# Reshaping a helical minibinder against 3-phosphoglycerate kinase

Our starting design is a helical minibinder of 86 residues. It lies across a set of strands and neighbouring loops on its target, a sequence assigned to 3-phosphoglycerate kinase from Gammaproteobacteria. None of these binders has been made or tested; structures and binding effects alike are computed.

Target sequence: MRTCFMLAGLLMVAPAWSFPFEVSEKIKGVDIAVETMDLGDNTGAVSLENYGSDAAQCNVRFRSGPGVPVSRNARIEPGQKSHVTAGFNHQVIRMRVDVRCQPAKGKR

Starting binder: DIFMVVRKIAKEVLKELLKQGVKDKKEARKEAKKIAKRLVKSPKYKDEVEAALIEDQGSASEKFIDSFVDMVVDVAIVLWERKQSQ

On the binder's helix 1, Phe3 rests against the target's Met37, Leu39, Ala45 and His83, while Arg7 hydrogen-bonds to the Leu39 backbone and forms a salt bridge with Asp41. On helix 3, Asp56 engages the target's Lys81 and His83, and Gln57 bonds to the Lys81 backbone.

Helix 4 runs along the site. The binder's Phe64, Met71, Asp74 and Val78 meet the target's Gln80, His83, Thr85 and Gly87, respectively, and its Leu79 and Arg82 reach the target loop at Asp41.

Each round applies one or more swaps to the binder and compares the result with the running best, initially this design.

## Round 1: F3L, Q57L and V75I

Carrying F3L, Q57L and V75I, the binder is predicted to interact more weakly than the running best. No reliable pose emerges, so we have only the old contacts. Leucine shrinks the side chain at position 3, and at 57 it cannot reproduce glutamine's side-chain hydrogen bonding near the target's Lys81. Isoleucine adds bulk on helix 4, where Val75 grazes the target's Thr85. We cannot separate these effects, and the starting design stays.

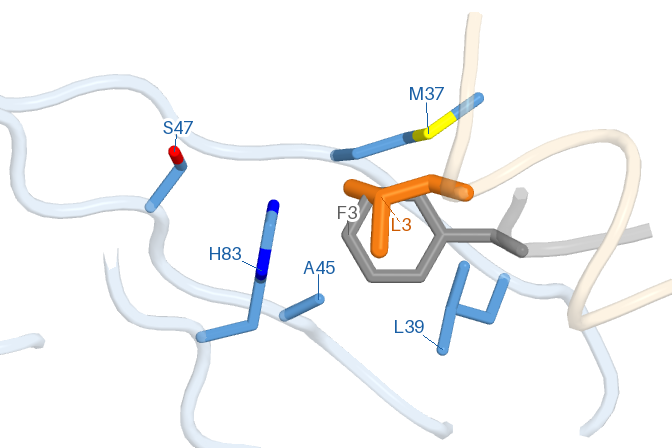
F3L near the target's Met37, Leu39, Ala45 and His83, with the old side chain gray, the new one orange and target residues blue. These views use one predicted model apiece and draw its polar contacts as dashes; the discussion ignores those that don't recur across predictions.

## Round 2: R7M and K63Q

The binder with R7M and K63Q is a comparable predicted hit to the running best. Methionine gives up Arg7's hydrogen bond and salt bridge and leans on the target's Leu39 instead, so nonpolar contact may offset the polar loss. On helix 4, Gln63 only brushes the target's Gln80, as lysine does. Neither swap is kept.

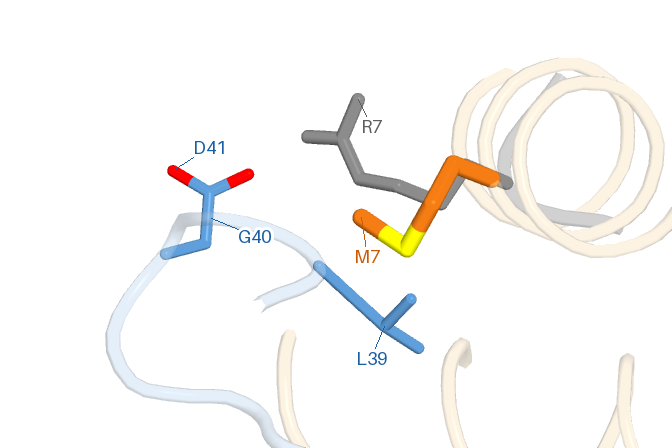
R7M beside the target's Leu39, Gly40 and Asp41.

## Round 3: V78I and R82Q

For this binder, V78I and R82Q together help predicted binding. Both sit late in helix 4. Where valine reaches only the target's Gly87, the longer Ile78 also covers Thr43, Thr85 and Ala86. Glycine has no side chain, which plausibly leaves room for the extra carbon.

Gln82 keeps the hydrogen bond to the target's Asp41 backbone and adds one to the Phe88 backbone, a natural job for an amide that both donates and accepts. The binder's Ser85 also settles against the target's Asn89. The pair shares the credit and enters the running best.

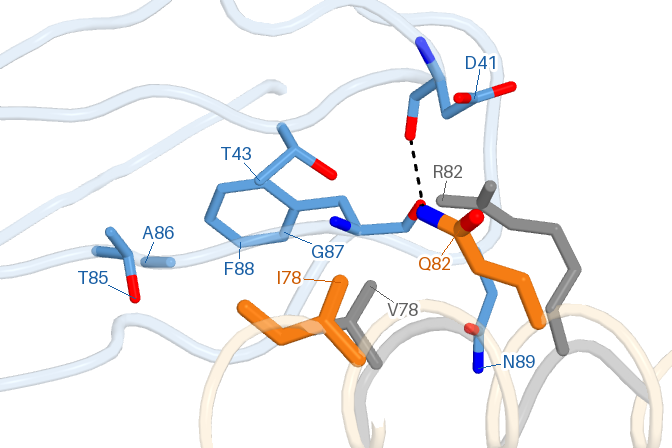
V78I and R82Q among the target's Asp41, Thr43, Thr85, Gly87 and Phe88.

## Round 4: F3W and Q82N

Predicted binding with F3W and Q82N worsens sharply, and the binder cannot be placed with confidence. Tryptophan may be too large for the target patch around Met37 and Ala45. Asparagine keeps the amide at binder position 82 but is a carbon shorter, and may fail to reach the target's backbone. Both swaps are dropped.

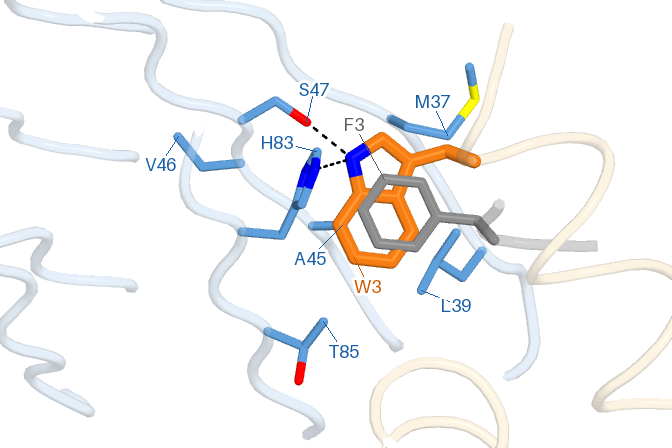
F3W near the target's Met37, Leu39, Ala45 and His83.

## Round 5: F3M and I78F

F3M with I78F probably makes little difference to predicted binding. The binder's Met3 retains the target's Leu39, Ala45 and His83, while its neighbour Met4 takes over Met37; binder Ile2 and Asp56 gain packing against His83. Phe78 still covers the target's Thr85 through Gly87 but misses Thr43, and the binder's Ser85 leaves Asn89. Gains and losses may cancel, and the running best is unchanged.

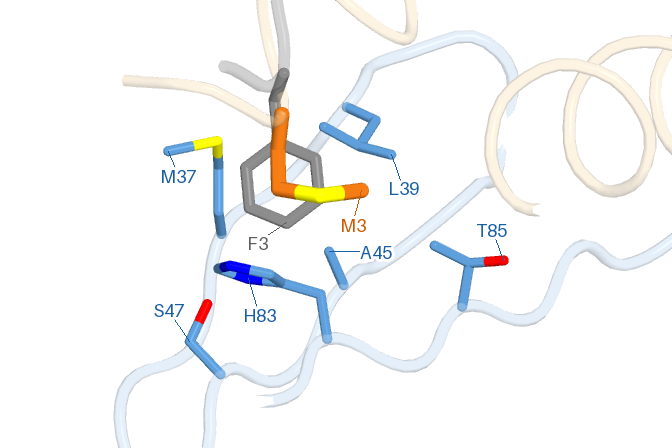
F3M beside the target's Met37, Leu39, Ala45 and His83.

## Round 6: F3L

Carrying F3L alone, the binder forms a much stronger predicted interaction than the running best. Leu3 keeps the target's Met37, Ala45 and His83 but releases Leu39, and the binder's Ile2 now lies against His83. A compact aliphatic side chain may let helix 1 seat better than a rigid ring does. The swap is carried forward.

Recall that F3L appears in round 1, with other partners and on another background. A combination's result is no verdict on each member.

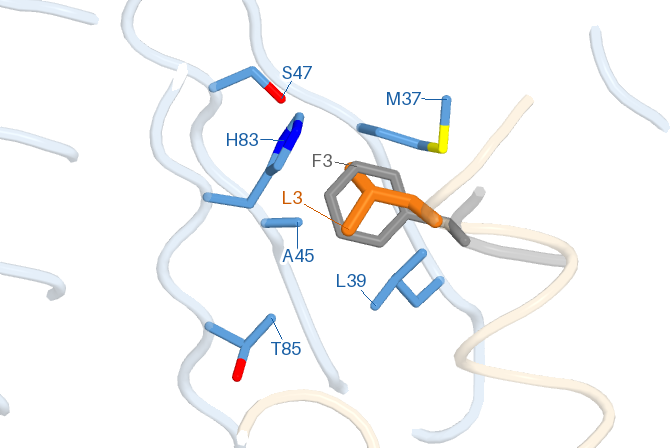
F3L against the target's Met37, Leu39, Ala45 and His83.

## Round 7: K8R and D74E

The binder with K8R and D74E is computed to be about as good a hit as the running best. Position 8 on helix 1 has no lasting target contact with either side chain. Asp74 by now only skims the target's Thr85, and glutamate merely comes near Thr85 and Arg72. Such glancing contact fits the flat result, and neither swap is retained.

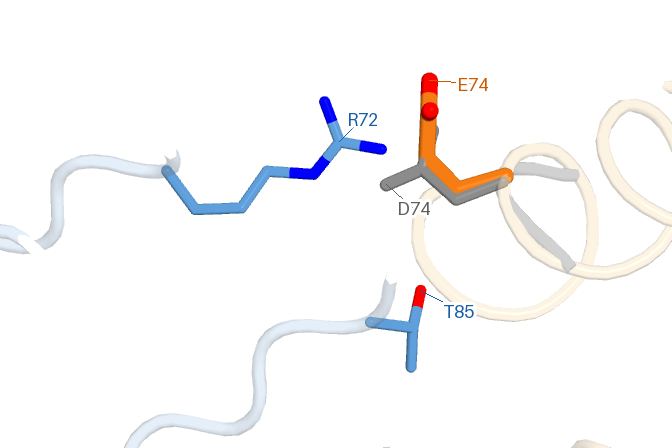
D74E near the target's Arg72 and Thr85.

## Round 8: V75A and L79M

For this binder, V75A and L79M strongly hinder predicted binding, leaving no trustworthy pose. In the running best, these helix 4 residues lie against the target's Thr85 and Asp41, respectively. Alanine could leave a gap, while methionine replaces a branched side chain with a more flexible one. Either might loosen the fit, and both are discarded.

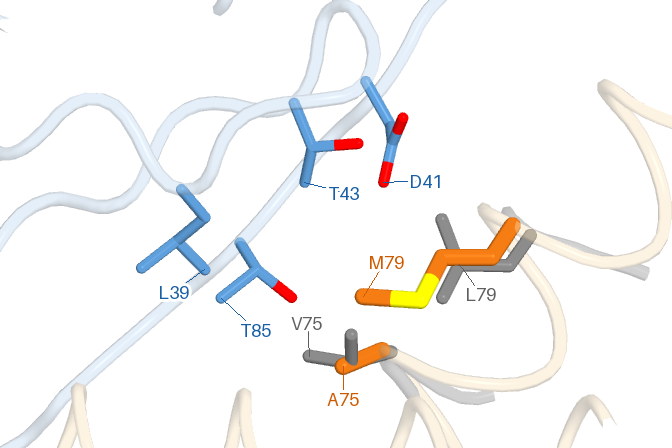
V75A and L79M near the target's Leu39, Asp41, Thr43 and Thr85.

## Round 9: D1S, M71L and D74E

Predicted binding with D1S, M71L and D74E improves. Ser1, at the binder's tip, grazes the target's Met37 as aspartate does, and Leu71 inherits methionine's contact with His83. The visible change is at Glu74, which packs against the target's Arg72, forms a salt bridge with it, and hydrogen-bonds to both the backbone and side chain of Thr85. The binder's Gln57 also gains packing against Lys81.

Glutamate's extra reach suits this site, yet round 7 has the same swap without those bonds. Perhaps Leu71 helps position it, though no variant isolates that. All three swaps join the running best.

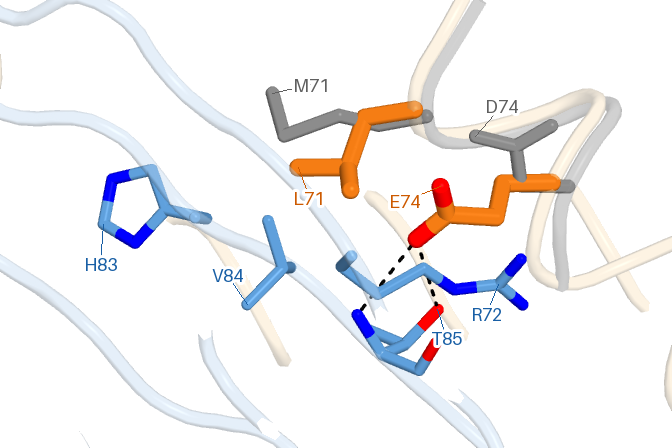
M71L and D74E beside the target's Arg72, His83 and Thr85.

## Round 10: Q82V

Q82V is predicted to impair binding severely. Valine touches the target's Asn89, but its side chain cannot replace the hydrogen bonds to Asp41 and Phe88. Farther away, the binder's Glu74 loses its Arg72 packing and Thr85 backbone bond, and Gln57 loses its Lys81 packing. This single swap suggests that Gln82 steadies the wider interface, so glutamine stays.

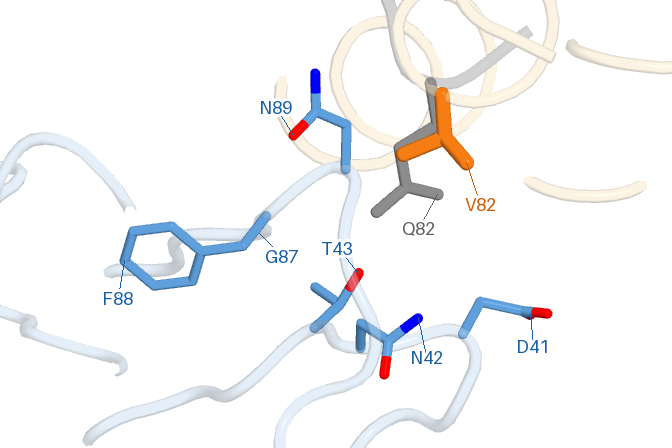
Q82V near the target's Asp41, Phe88 and Asn89.

## Round 11: L71F and E81Y

Carrying L71F and E81Y, the binder forms a far weaker predicted interaction than the running best, with no dependable pose. Both swaps put rings on helix 4. Phenylalanine may crowd the target's His83, where leucine fits. The binder's Glu81 hardly touches the target's Asn89, so its contacts say little about tyrosine's part. Neither swap is adopted.

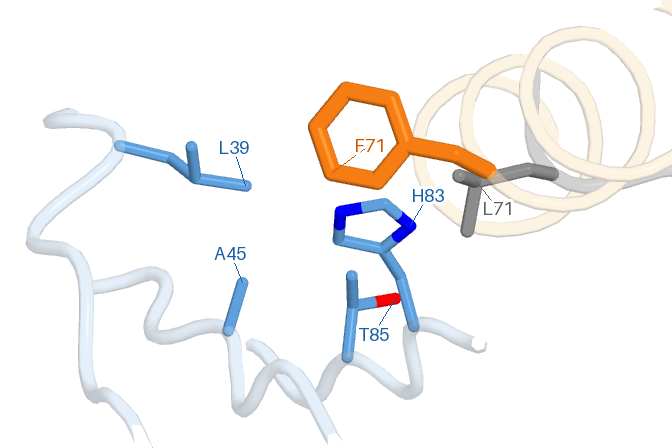
L71F near the target's Leu39, Ala45, His83 and Thr85.

## Round 12: D56I

The binder with D56I is a much weaker predicted hit than the running best, and its placement becomes uncertain. Asp56 on helix 3 forms a salt bridge with the target's Lys81 and a hydrogen bond with His83. Isoleucine can supply neither, which is the likeliest reason. Aspartate is retained.

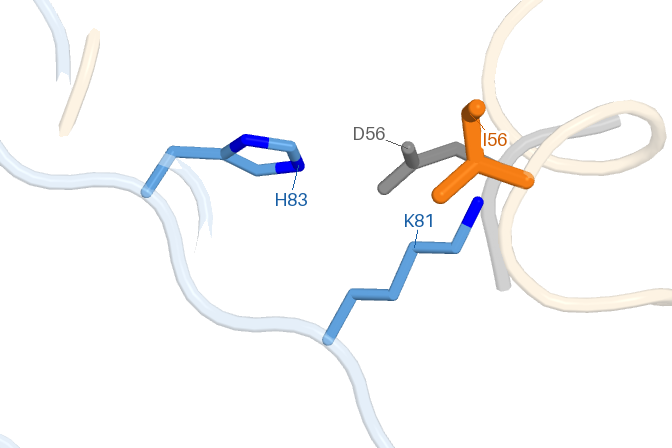
D56I overlaid on the earlier design's pose, beside the target's Lys81 and His83.

## Round 13: K11I, L71E and L79A

For this binder, K11I, L71E and L79A greatly hinder predicted binding, and no convincing pose remains. In the running best, Lys11 on helix 1 forms a salt bridge with the target's Asp41, and Leu79 packs against that same residue. These swaps remove the charge and trim the packing, while Glu71 puts a charge where leucine meets the target's His83. Any could contribute, and none is kept.

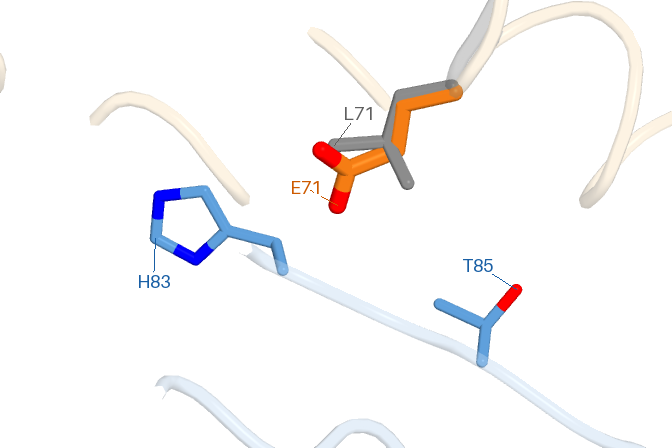
L71E overlaid on the earlier design's pose, near the target's His83 and Thr85.

## Round 14: F64D, V69I and Q82K

Predicted binding with F64D, V69I and Q82K worsens markedly. On helix 4, Asp64 loses phenylalanine's faint contact with the target's Gln80, and position 69 stays out of steady contact. Lys82 preserves the backbone bonds to the target's Asp41 and Phe88 and adds packing on Gly87.

Even so, the binder's Glu74 and Gln57 lose the same contacts as in round 10. The contacts at the swapped positions do not explain this; removing Phe64 might disturb the binder's own packing. The running best stands.

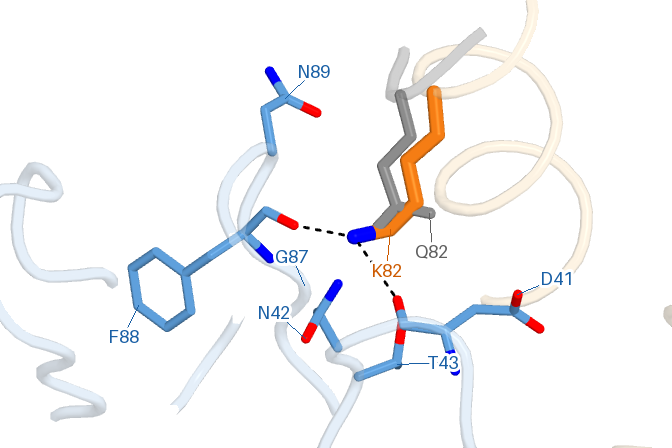
Q82K beside the target's Asp41, Gly87 and Phe88.

## Round 15: F64S, L71I and Q82V

F64S, L71I and Q82V together are expected to impair binding badly, and they yield no reliable pose. Q82V is costly alone and could be explanation enough. We therefore learn little about shrinking the binder's Phe64, or about moving the side-chain branch at position 71, opposite the target's His83. All three are dropped.

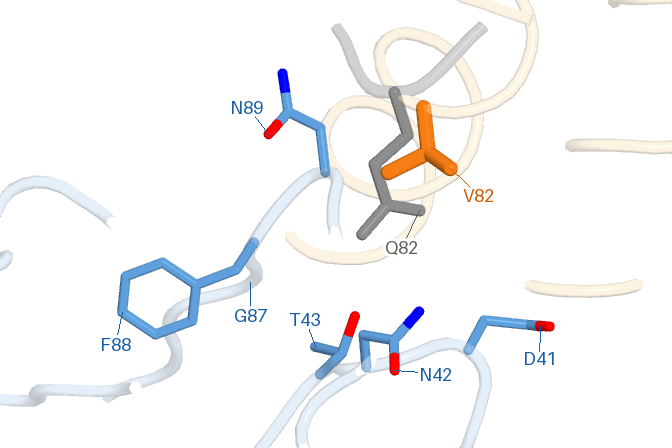
Q82V near the target's Asp41, Gly87, Phe88 and Asn89.

## Round 16: E74Q, I78L and Q82L

Carrying E74Q, I78L and Q82L, the binder is predicted to interact far more weakly than the running best, and cannot be confidently positioned. Gln74 lacks the charge that pairs with the target's Arg72, Leu78 changes the shape presented to Thr85 through Gly87, and Leu82 has no amide for the target's backbone. These conservative-looking swaps alter much of helix 4's contact face, and none goes forward.

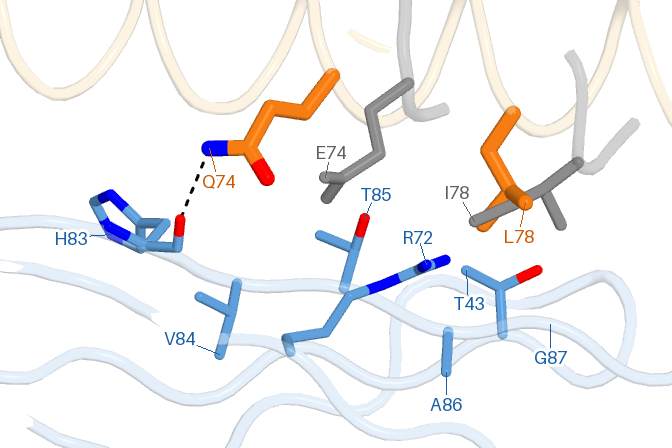
E74Q and I78L near the target's Thr43, Arg72, Thr85 and Gly87.

## Round 17: L3S and M4W

The binder with L3S and M4W is a far weaker hit than the running best in the predictions, which settle on no clear pose. Small, polar serine probably cannot cover the target's Met37, Ala45 and His83 as leucine does. Tryptophan adds bulk where the binder's Met4 only brushes Met37. Helix 1 stays as it is.

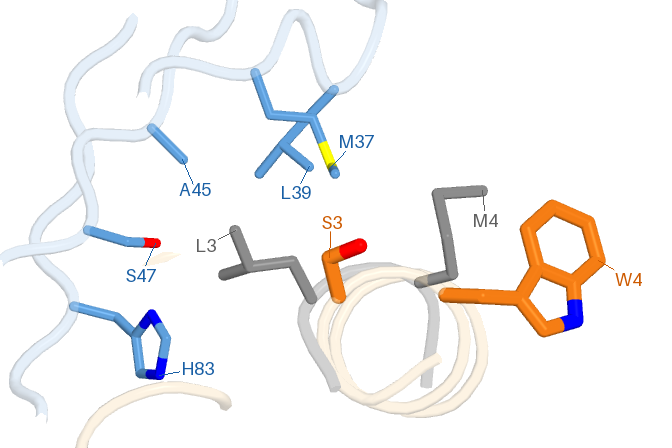
L3S and M4W overlaid on the earlier design's pose, near the target's Met37, Ala45 and His83.

## Round 18: E74N and E81W

For this binder, E74N and E81W hinder predicted binding substantially, again without a credible pose. Asparagine is shorter than glutamate and neutral, so it cannot keep the salt bridge to the target's Arg72. Tryptophan at the binder's peripheral position 81, near the target's Asn89, may also contribute. Both are set aside.

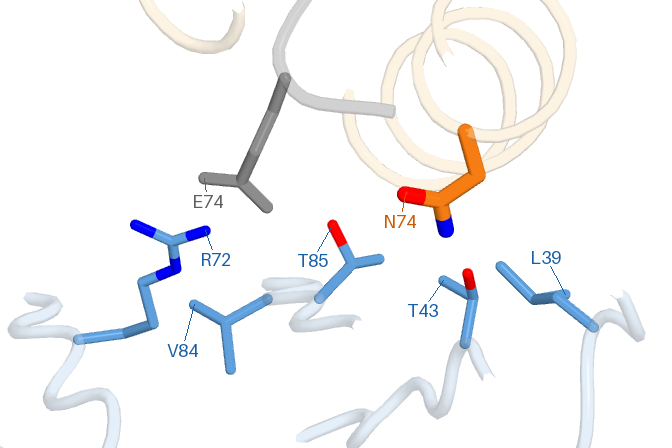
E74N overlaid on the earlier design's pose, near the target's Arg72 and Thr85.

## Round 19: E62K

Predicted binding with E62K holds. Neither glutamate nor lysine at this helix 4 position makes steady contact with the target, which probably explains why reversing the charge matters so little. The swap is not carried forward.

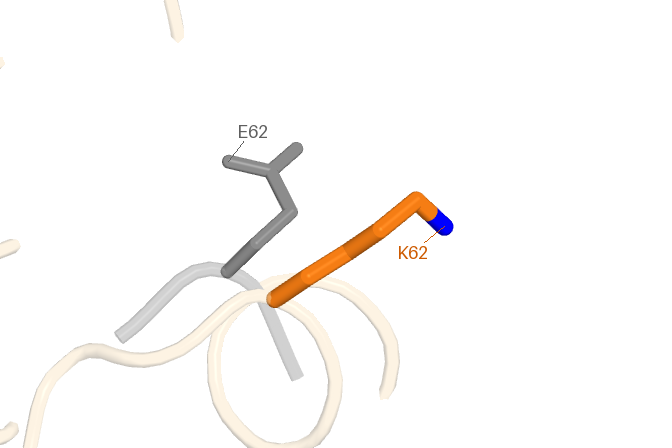
E62K, with no target residue close enough to be drawn.

## The resulting design

The overall best is the design from round 9, carrying D1S, F3L, M71L, D74E, V78I and R82Q. Its predicted binding is far better than the starting design's, and its interface is modelled with confidence.

Final binder: SILMVVRKIAKEVLKELLKQGVKDKKEARKEAKKIAKRLVKSPKYKDEVEAALIEDQGSASEKFIDSFVDLVVEVAIILWEQKQSQ

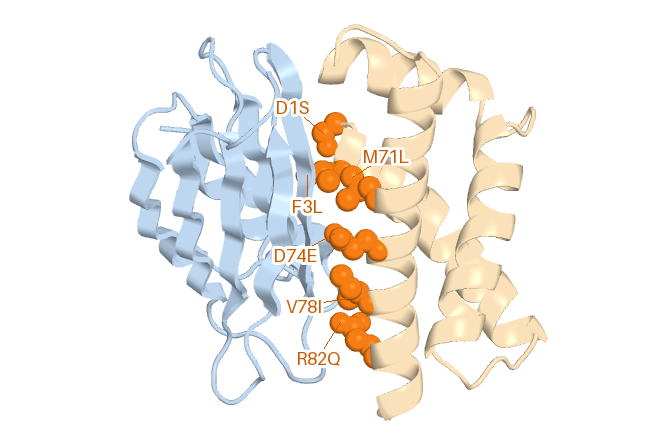
The whole final complex, with the target pale blue, the binder pale orange and side chains that differ from the start shown as orange spheres.

## What this target wants

The predictions favor moderately sized nonpolar side chains against the target's strands. Binder position 3 does best with leucine over Met37, Ala45 and His83. Leu71 against His83, Val75 against Thr85 and Ile78 beside Gly87 continue that surface.

Around it, the predictions favor well-placed polar groups on the binder: Asp56 for the target's Lys81 and His83, Glu74 for Arg72 and Thr85, and Gln82 for the backbone of Asp41 and Phe88. The binder's Lys11 and Leu79 also meet Asp41, though neither is varied alone.

The clearest things to avoid are nonpolar replacements at binder positions 56 and 82, where single swaps carry large predicted costs. Evidence from combined swaps also argues, less firmly, against tryptophan or serine at 3, a ring or a charge at 71, neutral amides at 74, and trimming 75 or 79 to alanine. Changes away from the target, as at 8 and 62, bring no predicted gain.